# Minibinder variants against a bacterial cupin domain-containing protein

The target is a bacterial cupin domain-containing protein.

Target sequence: MDDSKYGKYIITELKPDISPGGEDHLKLIYLDNEVIEGAFYVECVWIWPRLKLYPTQSGAKAHTHDFDEVITFFGTNPEDPHDLCGEIELWLEDEKHILNKSCLVFIPKGMKHCPLIIRRVDRPIFHFATGSSRTYKR

Starting binder sequence: QEVKDMTEEEREAKQAEVQAIYDAHPGLTQSEVDEKLTPEELAFVNGLPEWAVENMPESQLIRV

Predicted complex (target, then binder):
Amino acid sequence: MDDSKYGKYIITELKPDISPGGEDHLKLIYLDNEVIEGAFYVECVWIWPRLKLYPTQSGAKAHTHDFDEVITFFGTNPEDPHDLCGEIELWLEDEKHILNKSCLVFIPKGMKHCPLIIRRVDRPIFHFATGSSRTYKR
Amino acid sequence: QEVKDMTEEEREAKQAEVQAIYDAHPGLTQSEVDEKLTPEELAFVNGLPEWAVENMPESQLIRV
Repeated sequence: MDDSKYGKYIITELKPDISPGGEDHLKLIYLDNEVIEGAFYVECVWIWPRLKLYPTQSGAKAHTHDFDEVITFFGTNPEDPHDLCGEIELWLEDEKHILNKSCLVFIPKGMKHCPLIIRRVDRPIFHFATGSSRTYKR
Repeated sequence: QEVKDMTEEEREAKQAEVQAIYDAHPGLTQSEVDEKLTPEELAFVNGLPEWAVENMPESQLIRV
């Protein structure tokens, strides 16, 4: 018998119908309204080191949402946590941004963003995205 | 020679050349191997056009 009153709010798994990924990244944990009624969406991902010539487009092509979104990237250099340990290209509207610092990107509703392109990964990069919507949609 | 001015055959040959350097150093990070490239090879890597980007299958895309 599980006597935990609040353990149900601790999410450690990926939703069964979500593909965890391939060699380039692992979708680790996912939350939305189907996982916990009333929850907003969160997707947590490890981006693995690569030794490949070609960049990988890991996000959808350019799109918008009808909700606000936060997209994060955190490097794993213990001697400099601001070091992203790689290079990630993200388009905001018509602007290309090359991210090389641990960062959080706020995407207001209606702002066009992506493609998202993983250019270089020297150490694992932790990523999550979340938005004020009960499900991810674009 | 810039990547945009290369024929497809020239680009493929240069890609194979650089990839072989990467493959020779499996214990190094990409940044460490990039330091071993000549300036011309590094310019090639940095100048790859957008159509050279590998696209992930739809089911594997991260939600952003």

All structures and binding outcomes are predictions from modelled interfaces, not measurements.

## Q15A

Binder Q15, in helix 1, rests against target L53 and Y54 and hydrogen-bonds to the latter. For the Q15A mutant, predicted binding improves greatly. Alanine keeps contact with target Y54, while binder E50 gains a salt bridge to target R119. A small side chain may let the helix settle better. This mutant becomes the parent.

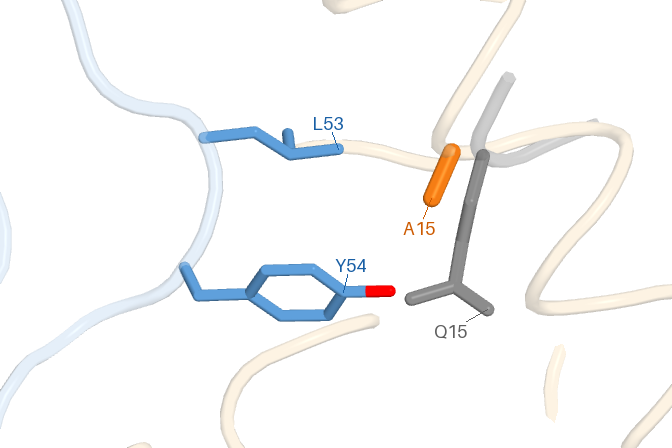
Q15A beside target L53 and Y54, with the old side chain gray, the new one orange and target residues blue. The close-ups each come from a single predicted structure, whose polar contacts are dashed; the discussion ignores those that don't recur across predictions.

## V53R/Q60D

In the binder's C-terminal loop, V53 touches target T56, Q57 and I117, while Q60 meets target G21 and H25. The model suggests that V53R/Q60D enhances binding. R53 pairs with target E89 and lies against W91, P115 and I117; the D60 backbone hydrogen-bonds to target K27. Charge complementarity may help at either site, and both replacements are carried forward.

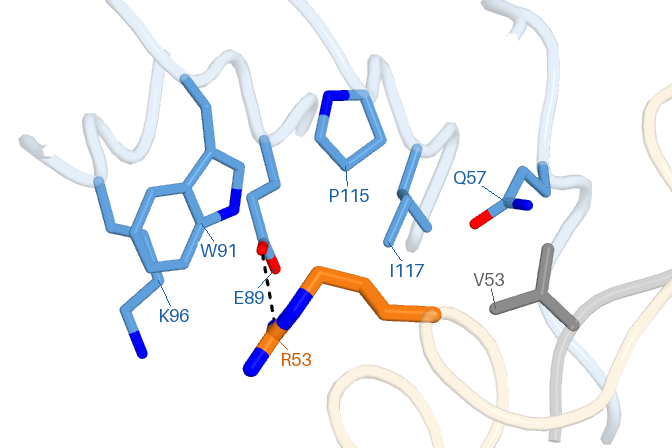
V53R near target E89, W91, P115 and I117, with the old binder overlaid on the new pose.

## D34W/D60Q

Binder D34, in helix 2, has no steady target contact, and D60 bonds through its backbone to target K27. The predicted change for D34W/D60Q is a decrease in binding. W34 reaches target R120, and Q60 returns to target G21 and H25. Losing the charge at position 60 may be responsible, but this pair cannot separate the effects. The parent stays.

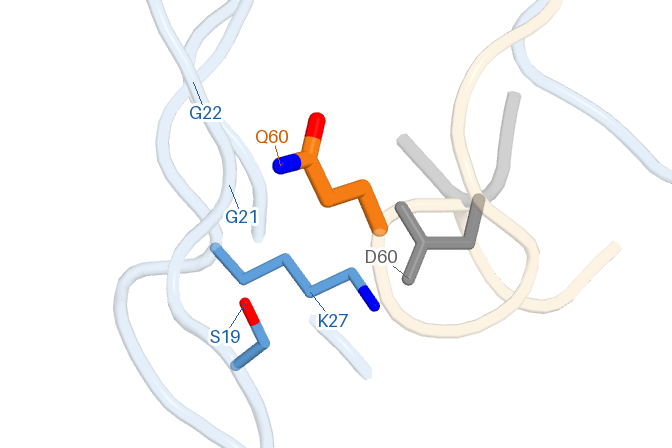
D60Q with target S19, G21, G22 and K27.

## A52K

Binder loop residue A52 sits against target P55. The computed outcome of A52K is a loss of binding. The lysine lies against target Y54 instead, and binder R11 and A15 lose their contacts with that ring, suggesting competition for it in this parent. The replacement is set aside.

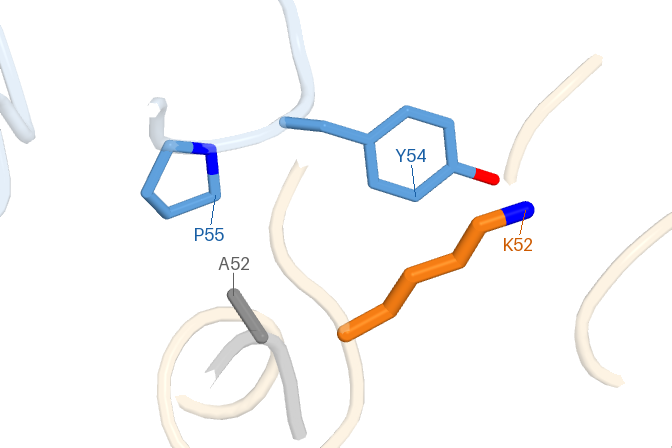
A52K beside target Y54 and P55.

## D60Q

Binder D60, whose backbone bonds to target K27, is now replaced alone. With D60Q, recognition of the target is expected to deteriorate. Glutamine touches target G21, and the backbone bond moves to target H25. Aspartate probably suits the neighbourhood of the positive lysine better, and the parent keeps it.

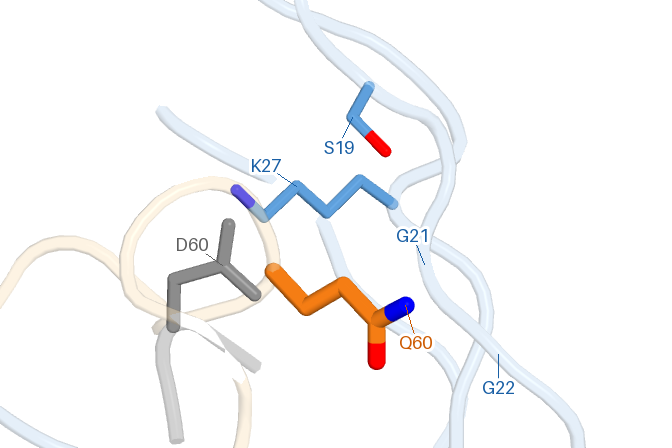
D60Q near target S19, G21, G22 and K27.

## D34W/A52K/R53V

Binder D34 lacks a steady partner, A52 touches target P55, and R53 forms a salt bridge with target E89. For D34W/A52K/R53V, modelled binding improves. W34 lies against target R120, binder K52 against target Y54, and V53 against target P55 and I117. These contacts may outweigh the lost salt bridge. Since A52K alone is unfavorable, context may matter, and no single replacement can be credited. This mutant becomes the parent.

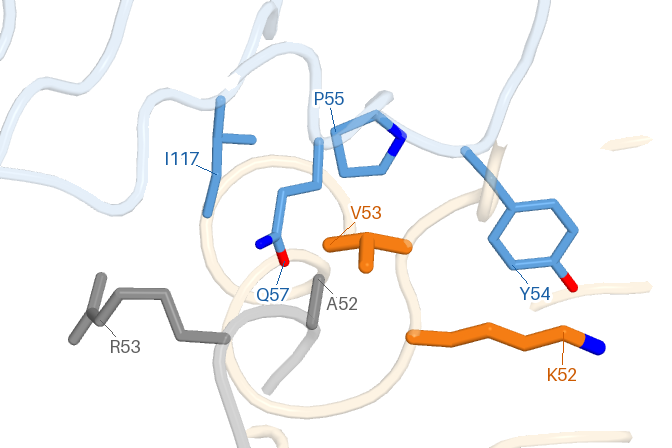
R53V and A52K with target Y54, P55, Q57 and I117, the old binder superposed on the new pose.

## N46K/R63G

Binder N46, in helix 3, makes a backbone hydrogen bond to target R119. Binder R63, near the C terminus, pairs with target E43 and touches I18, Y30 and Y136. According to the model, N46K/R63G has little effect on binding. K46 adds a salt bridge to target E87, while G63 keeps only a backbone bond to target E43. Gain and loss may cancel, and the parent is retained.

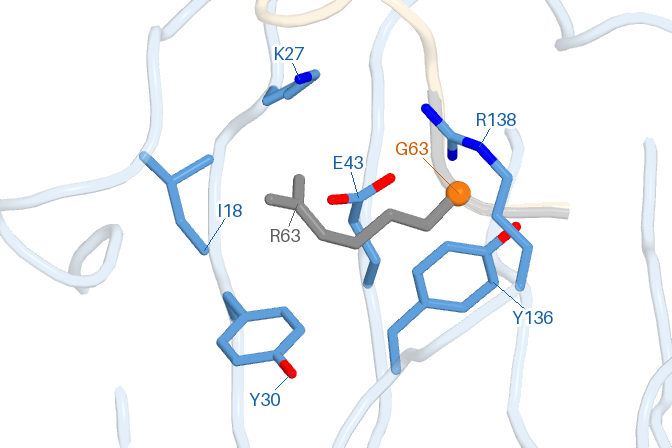
R63G among target I18, K27, Y30, E43 and Y136.

## N46E/P49L

In binder helix 3, N46 bonds to target R119, and P49 touches target P55 and R119. Predicted binding for N46E/P49L is about the same as the parent's. E46 has no steady partner, and L49 keeps only target R119. The pose shifts, bringing binder E8, R11 and E12 against target Y54, which may compensate. Neither replacement is kept.

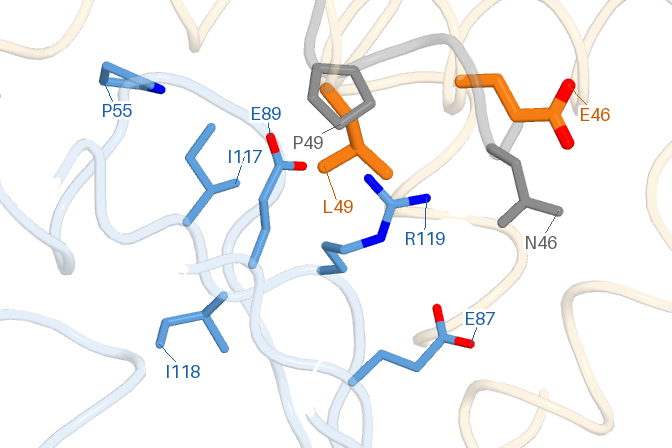
P49L and N46E near target P55, E87, E89 and R119.

## N46E/R63I

Here the residues replaced are binder N46, bonded to target R119, and binder R63, paired with target E43. The computed result of N46E/R63I is weaker binding. E46 only grazes target R119. I63 contacts target Y30, Y41, A129 and Y136 but cannot form the salt bridge. That loss may matter more without a compensating lysine at position 46. The parent stays.

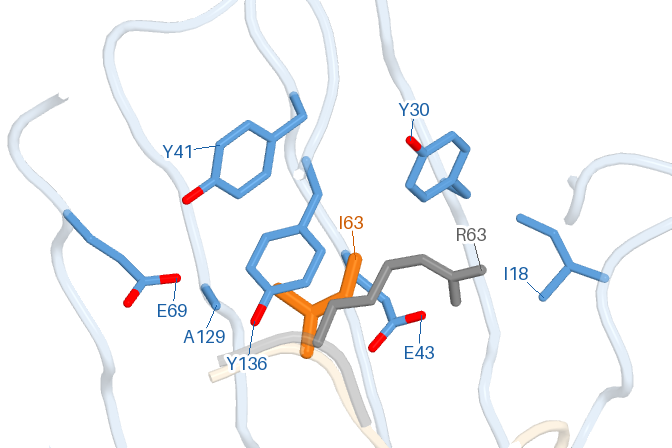
R63I among target Y30, Y41, E43, A129 and Y136.

## S31D/E50A/V64Y

Binder S31, in helix 2, hydrogen-bonds to target R120 and D122, and E50, in helix 3, brushes target K96. The binder's terminal V64 touches target I71 and bonds through its backbone to target H63, H65 and Y136. With S31D/E50A/V64Y, recognition is expected to deteriorate sharply. The mutant cannot be placed reliably, so contacts offer no explanation. Crowding by tyrosine or repulsion between binder D31 and target D122 is conceivable. The parent is kept.

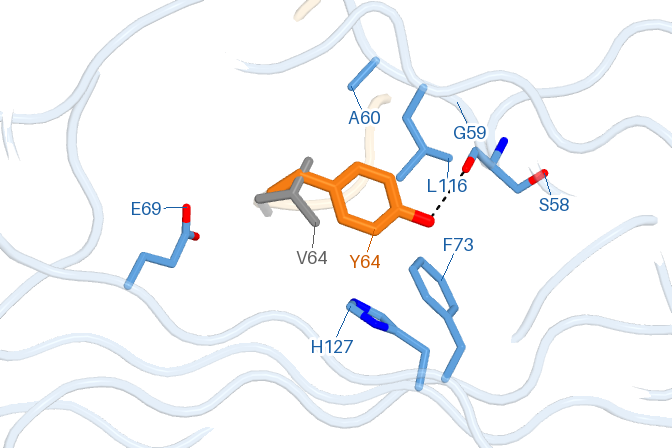
V64Y with target E69, F73, L116 and H127.

## E58L

Binder loop residue E58 forms a salt bridge with target R138. For the E58L mutant, predicted binding falls steeply. Leucine makes only glancing contact with target T56 and Q57, apparently giving up the charge pair for almost no packing. The parent keeps E58.

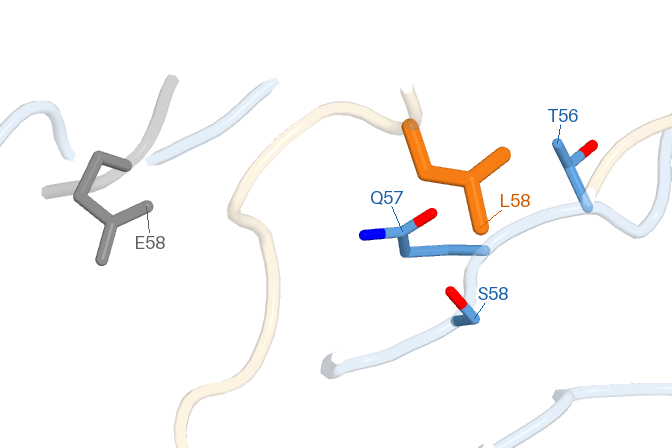
E58L near target T56, Q57 and S58, with the old binder overlaid on the new pose.

## V18L/Q30Y/L48R

Binder V18 (helix 1) touches target L53, Q30 (helix 2) touches target L51 and R120, and L48 (helix 3) covers target L53, Y54 and P55. The model indicates that V18L/Q30Y/L48R greatly diminishes binding. Binder Y30 bonds to the target backbone at R50, L51 and K52, but L18 scarcely reaches target L53 and R48 loses target Y54 and P55. Poorer hydrophobic packing may outweigh the added bonds. None of the three is kept.

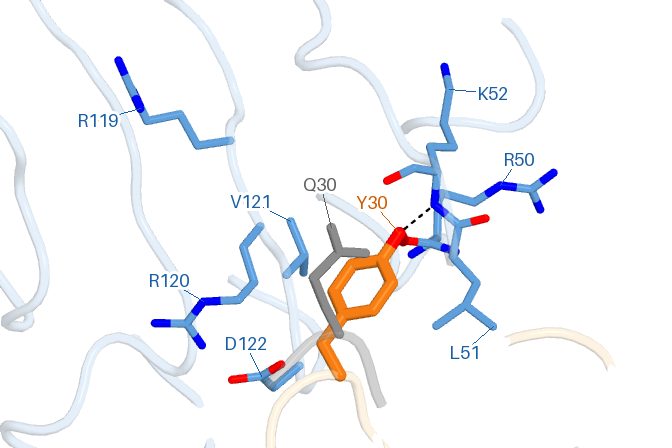
Q30Y beside target R50, L51, K52, R120 and D122.

## L48F/V53L

Binder L48 spans target L53 to P55, and V53 touches target P55 and I117. The predicted change for L48F/V53L is a large decrease in binding. F48 retains target L53 and Y54, and the new leucine meets target G59 and I117, but both lose target P55, as does binder P49. The larger side chains probably fit poorly around this proline. The parent stays.

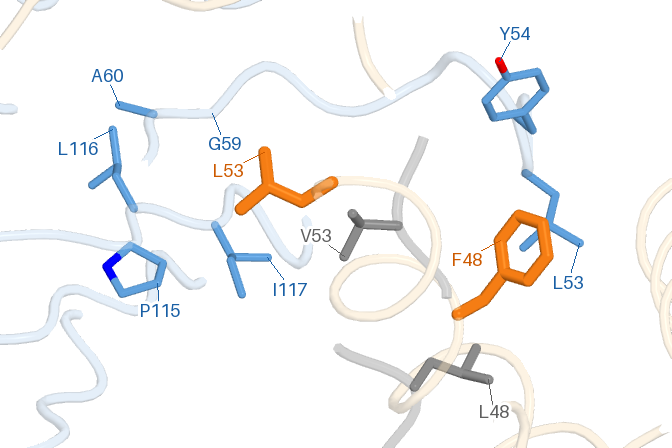
V53L and L48F with target L53, Y54, G59 and I117.

## W34K/V53R/D60V

Binder W34 rests on target R120, V53 on target P55 and I117, and D60 hydrogen-bonds to target S19, H25 and K27. The computed outcome of W34K/V53R/D60V is a large loss of binding. In a shifted pose, K34 lies near target R120, and R53 pairs with target E89 but approaches target K96 and R119. V60 trades the hydrogen bonds for contact with target G59 and A60. Repulsion between positive charges and lost bonds may both contribute. The parent is retained.

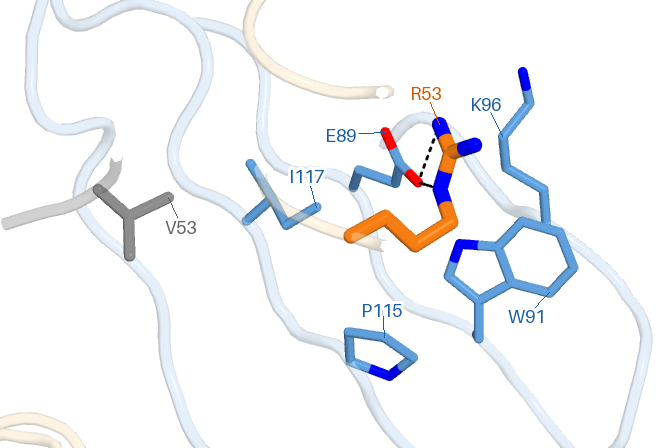
V53R among target E89, W91, K96 and I117, the old binder superposed on the new pose.

## A15R

In this parent, binder A15 only brushes target L53 and Y54. With A15R, recognition is expected to weaken. Arginine lies against both, but binder Q19 loses target L53 and binder L48 loses target P55. As with glutamine, a long side chain here may disturb neighbouring contacts. Alanine is kept.

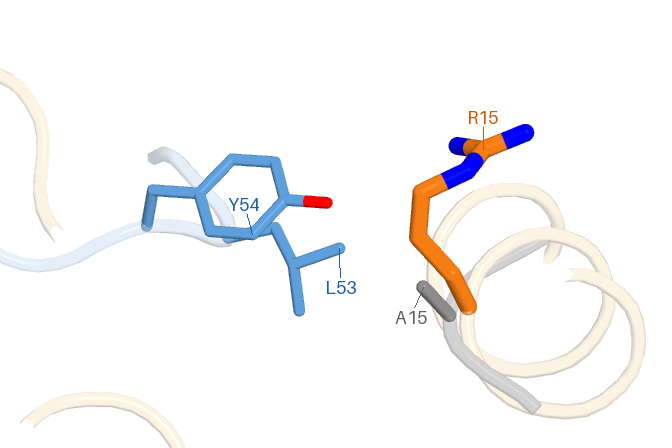
A15R beside target L53 and Y54.

## S31Y

The hydroxyl of binder S31 hydrogen-bonds to target R120 and D122. For the S31Y mutant, modelled binding deteriorates greatly. Tyrosine touches both and keeps the backbone bond to target D122, but the side-chain bonds disappear, presumably because its hydroxyl sits too far out. The parent keeps serine.

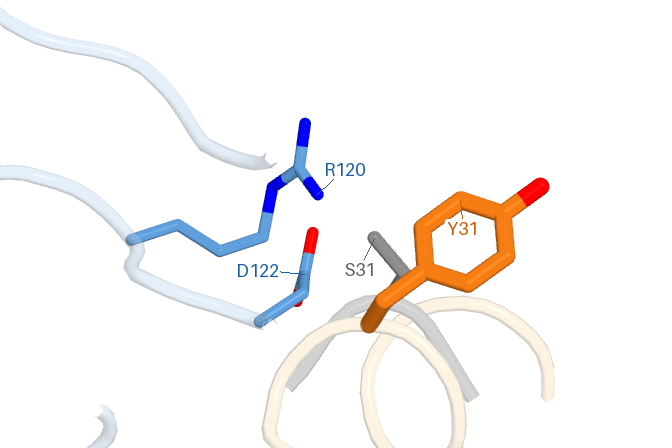
S31Y beside target R120 and D122.

## E58W

Binder E58, the partner of target R138, is replaced by tryptophan. The model predicts that E58W greatly diminishes binding. The ring lies against target G59, A60 and K61, but the salt bridge is gone. Together with E58L, this suggests that hydrophobic contact cannot substitute for the charge. The parent stays.

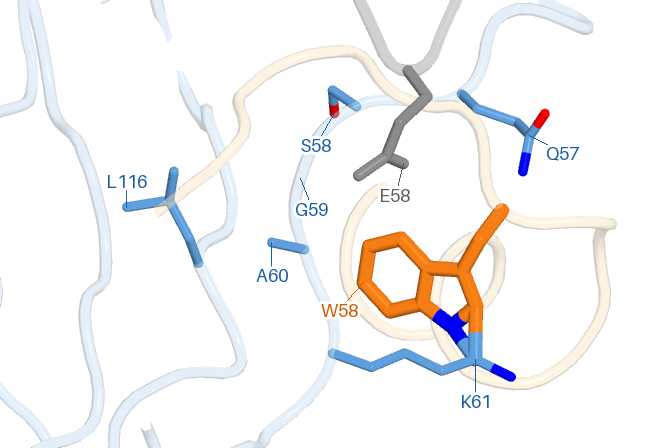
E58W near target G59, A60 and K61.

## The best design and what the predictions favor

The best design is Q15A/D34W/A52K/Q60D relative to the start. It is predicted to bind far better, with a confidently modelled interface.

Final binder sequence: QEVKDMTEEEREAKAAEVQAIYDAHPGLTQSEVWEKLTPEELAFVNGLPEWKVENMPESDLIRV

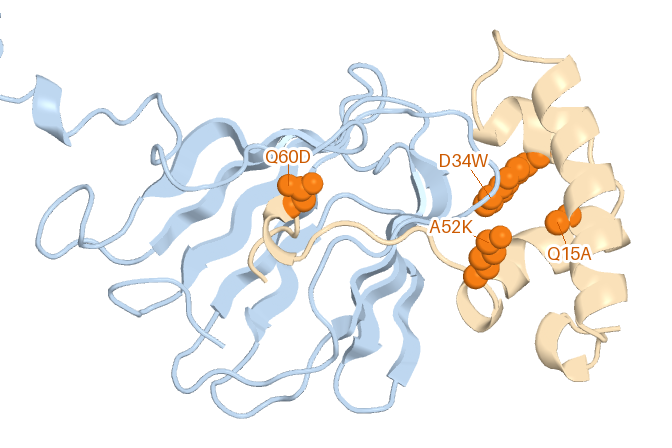
The final complex, with the target pale blue, the binder pale orange and side chains that differ from the start as orange spheres.

On the binder's helices, the predictions favor hydrophobic packing by V18, Y22 and L48 against the target loop from L51 to P55, with a small residue at binder position 15. Binder Q30 and the short, polar S31 engage target R120 and D122. W34 packs alongside them, although its contribution is not isolated.

In the binder's C-terminal loop, the predictions favor a compact V53 in the final context, glutamate at 58 for target R138, and aspartate at 60 near target S19 and K27. Binder E54 and R63 form salt bridges with target K52 and E43 respectively, though R63 appears dispensable when N46K accompanies its removal. Binder L61, I62 and V64 supply aliphatic packing and backbone hydrogen bonds.

Single replacements argue against long side chains at binder position 15, tyrosine at 31, hydrophobic residues at 58 and glutamine at 60. Combined replacements suggest, less certainly, avoiding larger residues at 48 and 64, leucine at 53 and a positive charge at 34.